A phenylalanine sits in the middle of this site, on a target helix, with a methionine next door and a lysine one turn away. The target is a transcriptional regulator, possibly just one domain of it, and facing it is a minibinder of 94 residues. Every gain, loss and tie we discuss is a computed estimate, as is every structure.

Here is the target: MEKLTIQEEEVMLYIWSIGDCFVKEIVSKFPDPKPPYTTVASIVNNLKRKGYVAAQRFGNTYQYTPLIKQSEYKRTFMGGVVQNYFANSYKEMVSFFAKEQKISADDLKDIINLIEKGKEK

And here is the starting binder: MRYTLDEARQLFRSIERYAKRRGNRRLLLDIQKGFRLLRMFGGVNAPYYSEDNFYYDEDLDDSEEEYDAMRDLYRLGFRLFTAAVREYRYLISQ

Folding the sequences together gives this model.
């Protein structure tokens, strides 16, 4: 699964939210000020090139369909984020949960298991 | 504490721009990680983000462990985002 830039990820999140969609619909999802149509179209073409969406001609434009499930992307993302974020900050993770909520031995075990699952992906 | 999606995006852009200009790498990483986690696991259709407002994605064929992991990452994202917003507000008030 090829990595997305933050801008590509943002657009792809909107596409998963809509489903089969047109660039105009994606632009309408952005808060004001909205990005230019051509900027979003360029990003969608990158997503197509990276295998995230398929294009189908629909009149004088294209409809885009997700090729990768959001759930599959989330699982890959979780593995990467857990490894990078917590690999250097187990202390920060434990401190974060301990400060804001009481952490039991079982809770710490669950957090460690989450991190081990992220590494296996 | 909660943020509408528009507020969260506006804060993200303001704080990212400020942190880049000031060379504040810690603030930059915190706002980037926090906002990315919020959008990934809180979604782009939620009315607002708050610590306890995790939306389950019905497309997941997931174990209870995967659901719990996503909720925990969402909460981590919210706490990182909020901490970055508080730090930013403190810094610009100097």
């Amino acid at each position: 699964m090829e990595k997305l830039t933050i801008q590509e990820e943002e657009v792809m999140l909107y596409i998963w939210s809509i489903g089969d969609c047109f660039v105009k619909e994606i632009v309408s999802k952005f808060p004001d000020p909205k990005p230019p149509y051509t900027t979003v179209a360029s990003i969608v073409n990158n997503l197509k090139r990276k295998g995230y969406v398929a294009a189908q001609r629909f009149g004088n434009t294209y409809q885009y369909t997700p090729l990768i499930k959001q759930s599959e992307y989330k699982r890959t993302f979780m593995g990467g984020v857990v490894q990078n974020y917590f690999a250097n900050s187990y202390k920060e993770m434990v401190s974060f949960f301990a400060k804001e909520q009481k952490i039991s031995a079982d809770d710490l075990k669950d957090i460690i298991n989450l991190i081990e699952k992220g590494k296996e992906k | 504490m909660r943020y509408t999606l528009d507020e969260a995006r506006q804060l993200f852009r303001s704080i990212e721009r400020y942190a880049k200009r000031r060379g504040n790498r810690r603030l930059l990483l915190d706002i980037q990680k926090g906002f990315r986690l919020l959008r990934m696991f809180g979604g782009v259709n939620a009315p607002y983000y708050s610590e306890d407002n995790f939306y389950y994605d019905e497309d997941l064929d997931d174990s209870e462990e995967e659901y719990d992991a996503m909720r925990d990452l969402y909460r981590l994202g919210f706490r990182l985002f909020t901490a970055a917003v508080r730090e930013y507000r403190y810094l610009i008030s100097q």

That phenylalanine is the target's Phe77, and its neighbours are Met78 and Lys74. The binder covers them with its second and third helices. Each design alters the best binder so far, which we call the parent.

We begin with M40Q. The binder's Met40, on the second helix, lies among the target's Glu9, Leu13, Tyr73, Lys74 and Phe77. The change is predicted to diminish binding sharply, and no reliable pose emerges. Glutamine has a similar reach, but its amide probably pays for leaving water in such greasy surroundings.

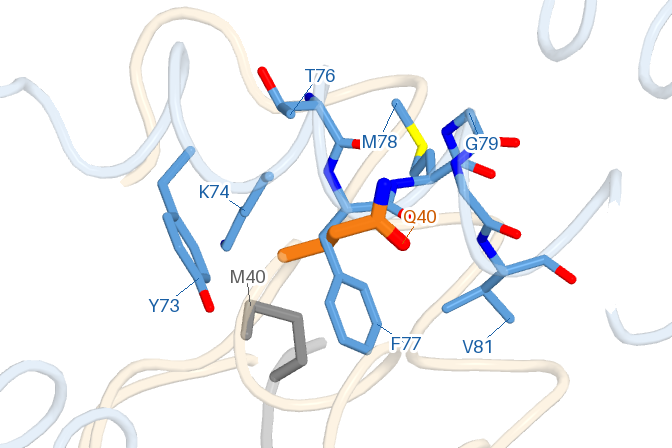
M40Q is laid onto the parent's pose near the target's Tyr73, Lys74 and Phe77, with the old side chain gray, the new one orange and target residues blue. The close-ups each come from a single predicted structure, whose polar contacts are dashed; some don't hold up in repeat predictions, and the text doesn't count them.

D57N removes a charge from a binder loop, where Asp57 only grazes the target's Gln70. The prediction is a tie, so we keep the parent. Asparagine grazes the same residue, which suggests the charge matters little here. Elsewhere, the binder's Leu76 loses touch with the target's Phe86 and Phe96, at no evident cost.

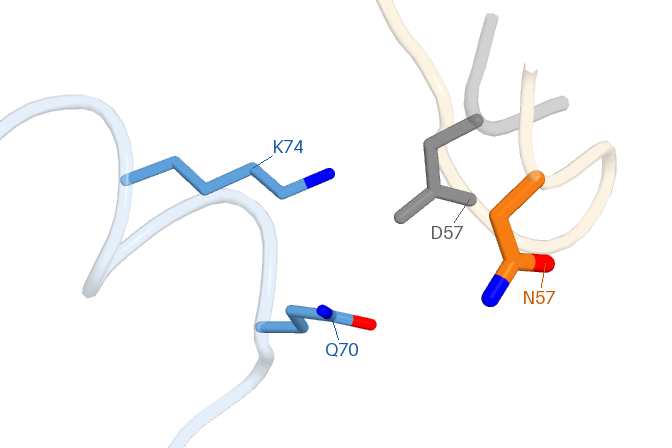
D57N is shown beside the target's Gln70 and Lys74.

Now consider F41Q. The binder's Phe41, on the second helix, rests against the target's Lys74, Phe77 and Met78. This design comes out far behind in the prediction and cannot be placed with confidence. A smaller, polar side chain presumably cannot replace the broad nonpolar face that the ring offers those residues.

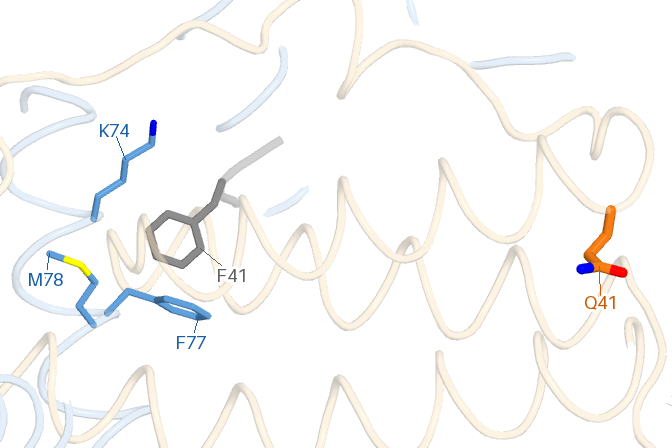
F41Q is overlaid on the parent's pose, with the target's Lys74, Phe77 and Met78.

On the binder's third helix, M70D replaces a methionine that leans on the target's Lys74 and Met78. The change is expected to hurt, and the pose becomes uncertain. You might imagine aspartate pairing with the lysine, but losing nonpolar contact and putting a charge beside Met78 likely outweigh any such attraction.

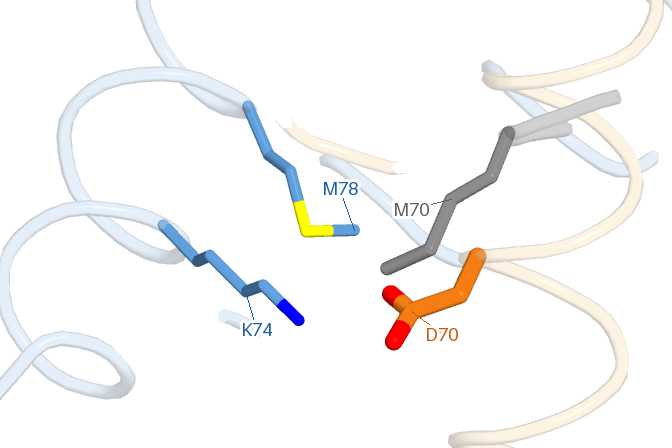
M70D appears with the target's Lys74 and Met78.

M40W takes us back to the binder's Met40, among target residues that include Leu13, Tyr73 and Phe77. Tryptophan is predicted to diminish binding, though less severely than glutamine. Again we have no dependable pose. Together, the two changes suggest that this spot needs both nonpolar character and a slim, flexible shape.

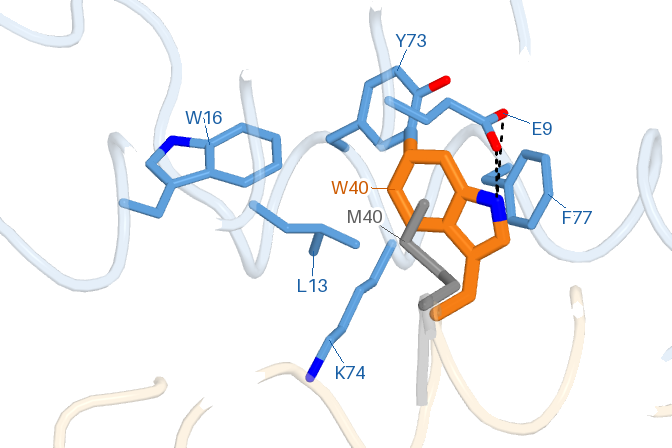
M40W is drawn among the target's Glu9, Leu13, Trp16, Tyr73, Lys74 and Phe77.

L73A shortens the binder's Leu73, a third-helix residue that touches the target's Met78. In the prediction it comes out behind, without a trustworthy pose. Alanine suits a helix, so the likelier problem is reach: a methyl group would leave a gap beside the methionine.

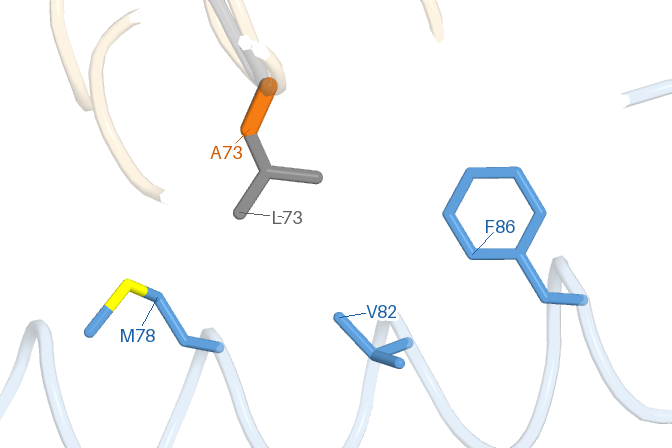
L73A is placed on the parent's pose, near the target's Met78, Val82 and Phe86.

With L29N we alter the binder's Leu29, which sits on the second helix and has no consistent contact with the target. This change is predicted to boost binding, and the design becomes the parent. The asparagine has no regular partner in this design either, so the contacts do not explain the gain.

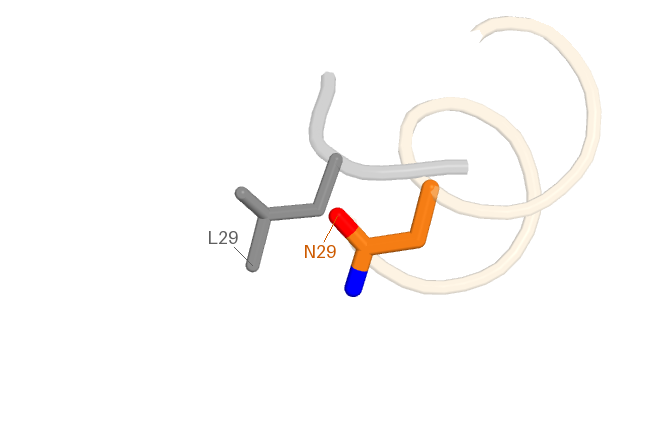
L29N is shown with no target residue near enough to draw.

L80Y puts a ring on the third helix, where the binder's Leu80 meets the target's Phe96 and Phe97. Predicted binding stays about level, and leucine remains. Tyrosine touches only Phe96, and a salt bridge from the binder's Asp62 to the target's Arg75 disappears. The extra bulk seems to buy nothing.

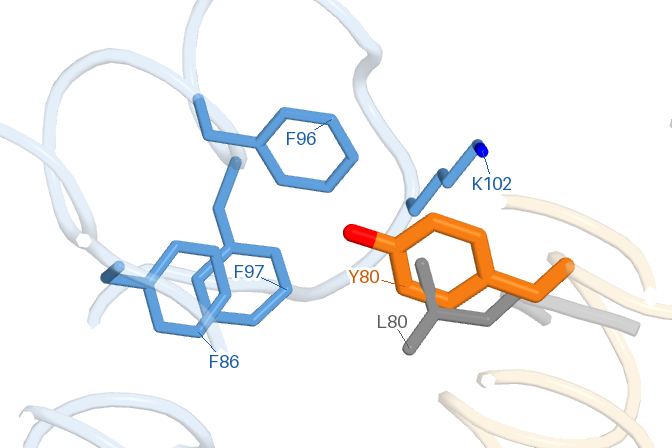
L80Y is seen with the target's Phe86, Phe96, Phe97 and Lys102.

Next is V44Y, in the loop after the second helix, where the binder's Val44 nestles against the target's Leu13 and Tyr14. It is expected to hurt badly. With no convincing pose, we can only infer a cause: the hydroxyl at the tip of the ring may lack room or a hydrogen-bond partner.

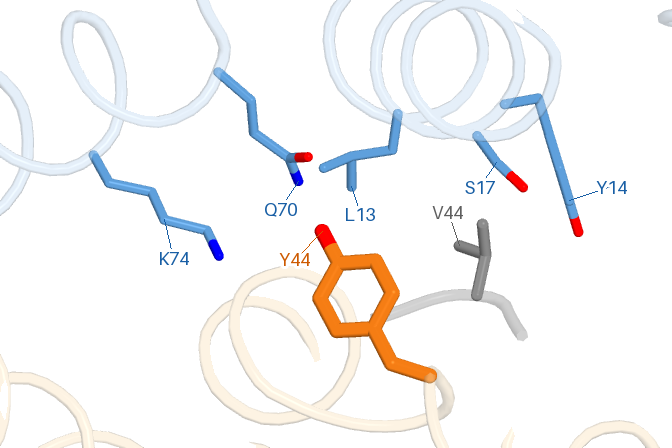
V44Y is superimposed on the parent's pose, by the target's Leu13, Tyr14, Ser17, Gln70 and Lys74.

R36N replaces the binder's Arg36, on the second helix. This arginine lies against the target's Phe77, forms a salt bridge with Glu9 and hydrogen-bonds to Tyr85. The design comes out even in the prediction and is not carried forward. Asparagine keeps only a contact with Tyr85. Other contacts rearrange, perhaps in compensation: the binder's Arg9, for instance, trades its salt bridge to the target's Glu10 for a hydrogen bond to Tyr14.

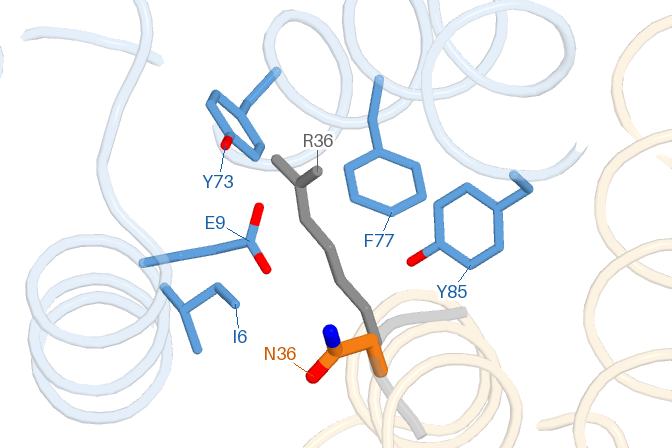
R36N is pictured with the target's Ile6, Glu9, Tyr73, Phe77 and Tyr85.

On the same helix, D30A trims the binder's Asp30, which sits against the target's Phe96. The change is expected to help, and it joins L29N in the parent. Alanine keeps that contact, while the binder's Leu37, Leu80 and Ala83 pick up the target's Phe86, Met93 and Phe97, respectively. Removing a carboxylate probably lets this hydrophobic patch settle against the binder, and alanine may also steady the helix.

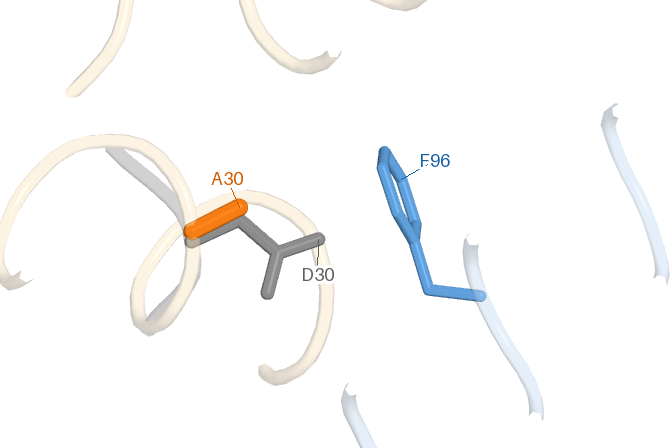
D30A is shown by the target's Phe96, with the old binder laid onto the new pose.

D62F changes the binder's Asp62, a loop residue with no lasting target contact in this parent. The design comes out ahead in the prediction, so we carry it forward. The new ring lies against the target's Ser71, Lys74 and Arg75, and the binder's Asp61 gains a backbone hydrogen bond to Arg75. Lysine and arginine have long hydrocarbon stems beneath their charges, and these plausibly give the ring a surface to cover.

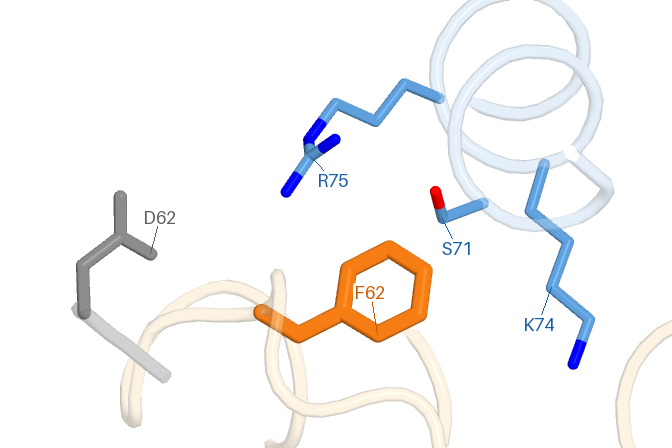
D62F appears with the target's Ser71, Lys74 and Arg75, the old binder overlaid on the new pose.

V44F returns to the binder's Val44 and its target partners, Leu13 and Tyr14. It is expected to make little difference, and valine stays. Phenylalanine keeps both contacts, although the binder's Asn45 loses its hydrogen bond to the target's Ser17. So a ring can fit, which points to the hydroxyl as tyrosine's problem, with the caution that the two designs have different parents.

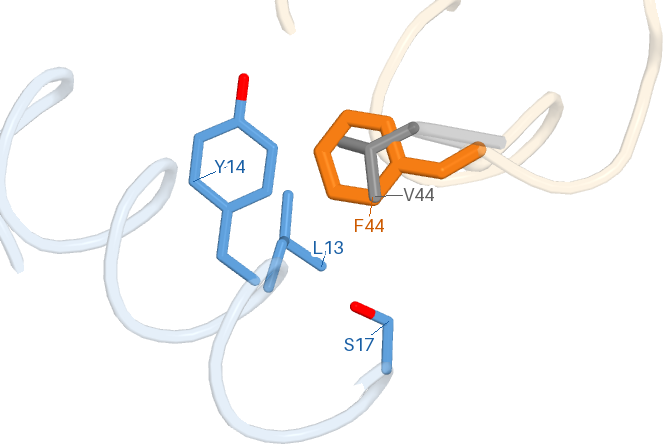
V44F is drawn beside the target's Leu13, Tyr14 and Ser17.

In D61Y we exchange the binder's loop residue Asp61, which hydrogen-bonds to the target's Ser71 and has that backbone bond to Arg75. The swap is predicted to diminish binding. Tyrosine preserves the backbone bond but merely rests on Ser71, and the binder's Met40 loses contact with the target's Leu13. A short hydrogen-bond acceptor apparently suits this serine better than a ring does.

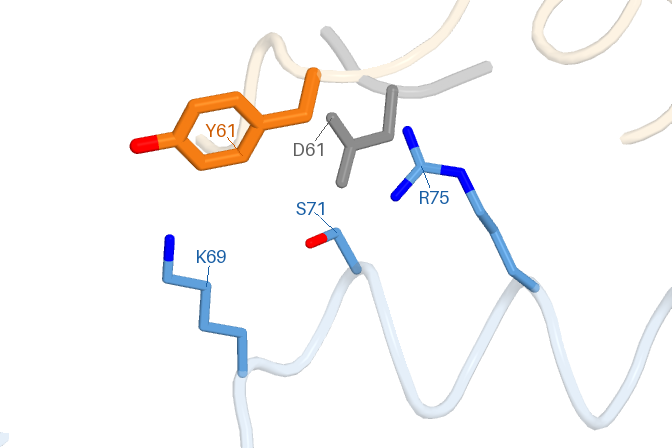
D61Y is seen near the target's Lys69, Ser71 and Arg75.

D6A+K33L+F35Y makes three changes together. On the binder's first helix, Asp6 touches the target's Pro31. On its second, Lys33 lies against the target's Tyr85 and Met93, while the binder's Phe35 has no regular partner. The combination is predicted to boost binding, and all three enter the parent.

Alanine stays on Pro31, leucine keeps Tyr85, and the new tyrosine hydrogen-bonds to the target's Glu10, though the binder's Arg39 gives up a salt bridge to the target's Glu9. The added hydrogen bond and the removal of charge near nonpolar surfaces could both contribute, but we cannot credit any single change.

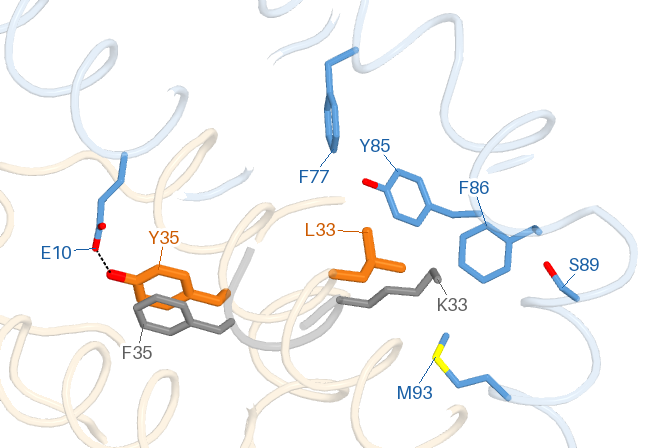
K33L+F35Y is shown with the target's Glu10, Phe77, Tyr85 and Met93.

F41H tries a different ring at the binder's Phe41, still against the target's Lys74, Phe77 and Met78. The prediction puts this design behind. Histidine makes no sustained contact with the target, and the binder shifts its position. As with glutamine, a smaller and more polar side chain seems poorly matched to this patch.

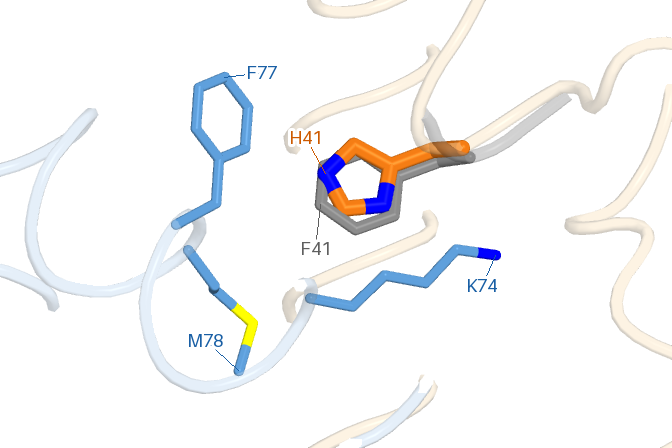
F41H is pictured beside the target's Lys74, Phe77 and Met78.

R39N+L73I+A84Y spans the second and third helices. The binder's Arg39 lies along the target's Glu10 and Tyr14, hydrogen-bonding to the tyrosine and to the glutamate's backbone. The binder's Leu73 touches the target's Met78, and its Ala84 just brushes the target's Phe97. Together the changes are expected to hurt, so the parent stands.

The pose moves, and asparagine hardly reaches the target's Glu10 and Leu13. Isoleucine contacts the target's Met78 and Leu114, and tyrosine finds Phe96. Losing the arginine's hydrogen bonds is a plausible cause, but no design separates the three effects.

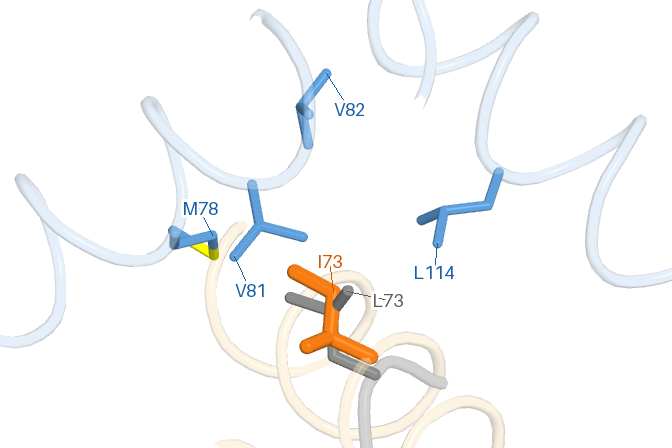
L73I is drawn with the target's Met78, Val81, Val82 and Leu114.

The best design of the series therefore carries D6A+L29N+D30A+K33L+F35Y+D62F, and it comes out far ahead of the start in the prediction.

Here is its sequence: MRYTLAEARQLFRSIERYAKRRGNRRLLNAIQLGYRLLRMFGGVNAPYYSEDNFYYDEDLDFSEEEYDAMRDLYRLGFRLFTAAVREYRYLISQ

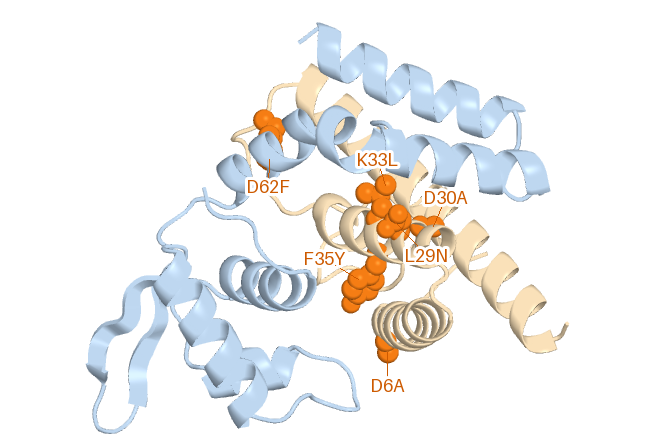
The whole final complex has the target in pale blue and the binder in pale orange, with orange spheres for side chains that differ from the start.

So what does this target want? The predictions favor a closely fitted nonpolar core over its Lys74, Phe77 and Met78. On the binder, that means a flexible methionine at 40, a phenyl ring at 41, and hydrophobic side chains with enough reach at 70 and 73. They disfavor polar replacements at 40, 41 and 70, tryptophan at 40 and alanine at 73.

Around that core, they favor alanine at binder position 30, facing the target's patch of Met93, Phe96 and Phe97. In the binder's loops, they favor phenylalanine at 62 over the target's lysine and arginine stems, a hydrogen-bonding aspartate at 61, and valine or phenylalanine at 44, where tyrosine is best avoided. The binder's Ala6, Leu33 and Tyr35 are supported only as a group, Arg39 seems worth keeping, and Asn29 is preferred for reasons that remain unclear. The predicted gains come from keeping the core intact and matching the chemistry around its rim.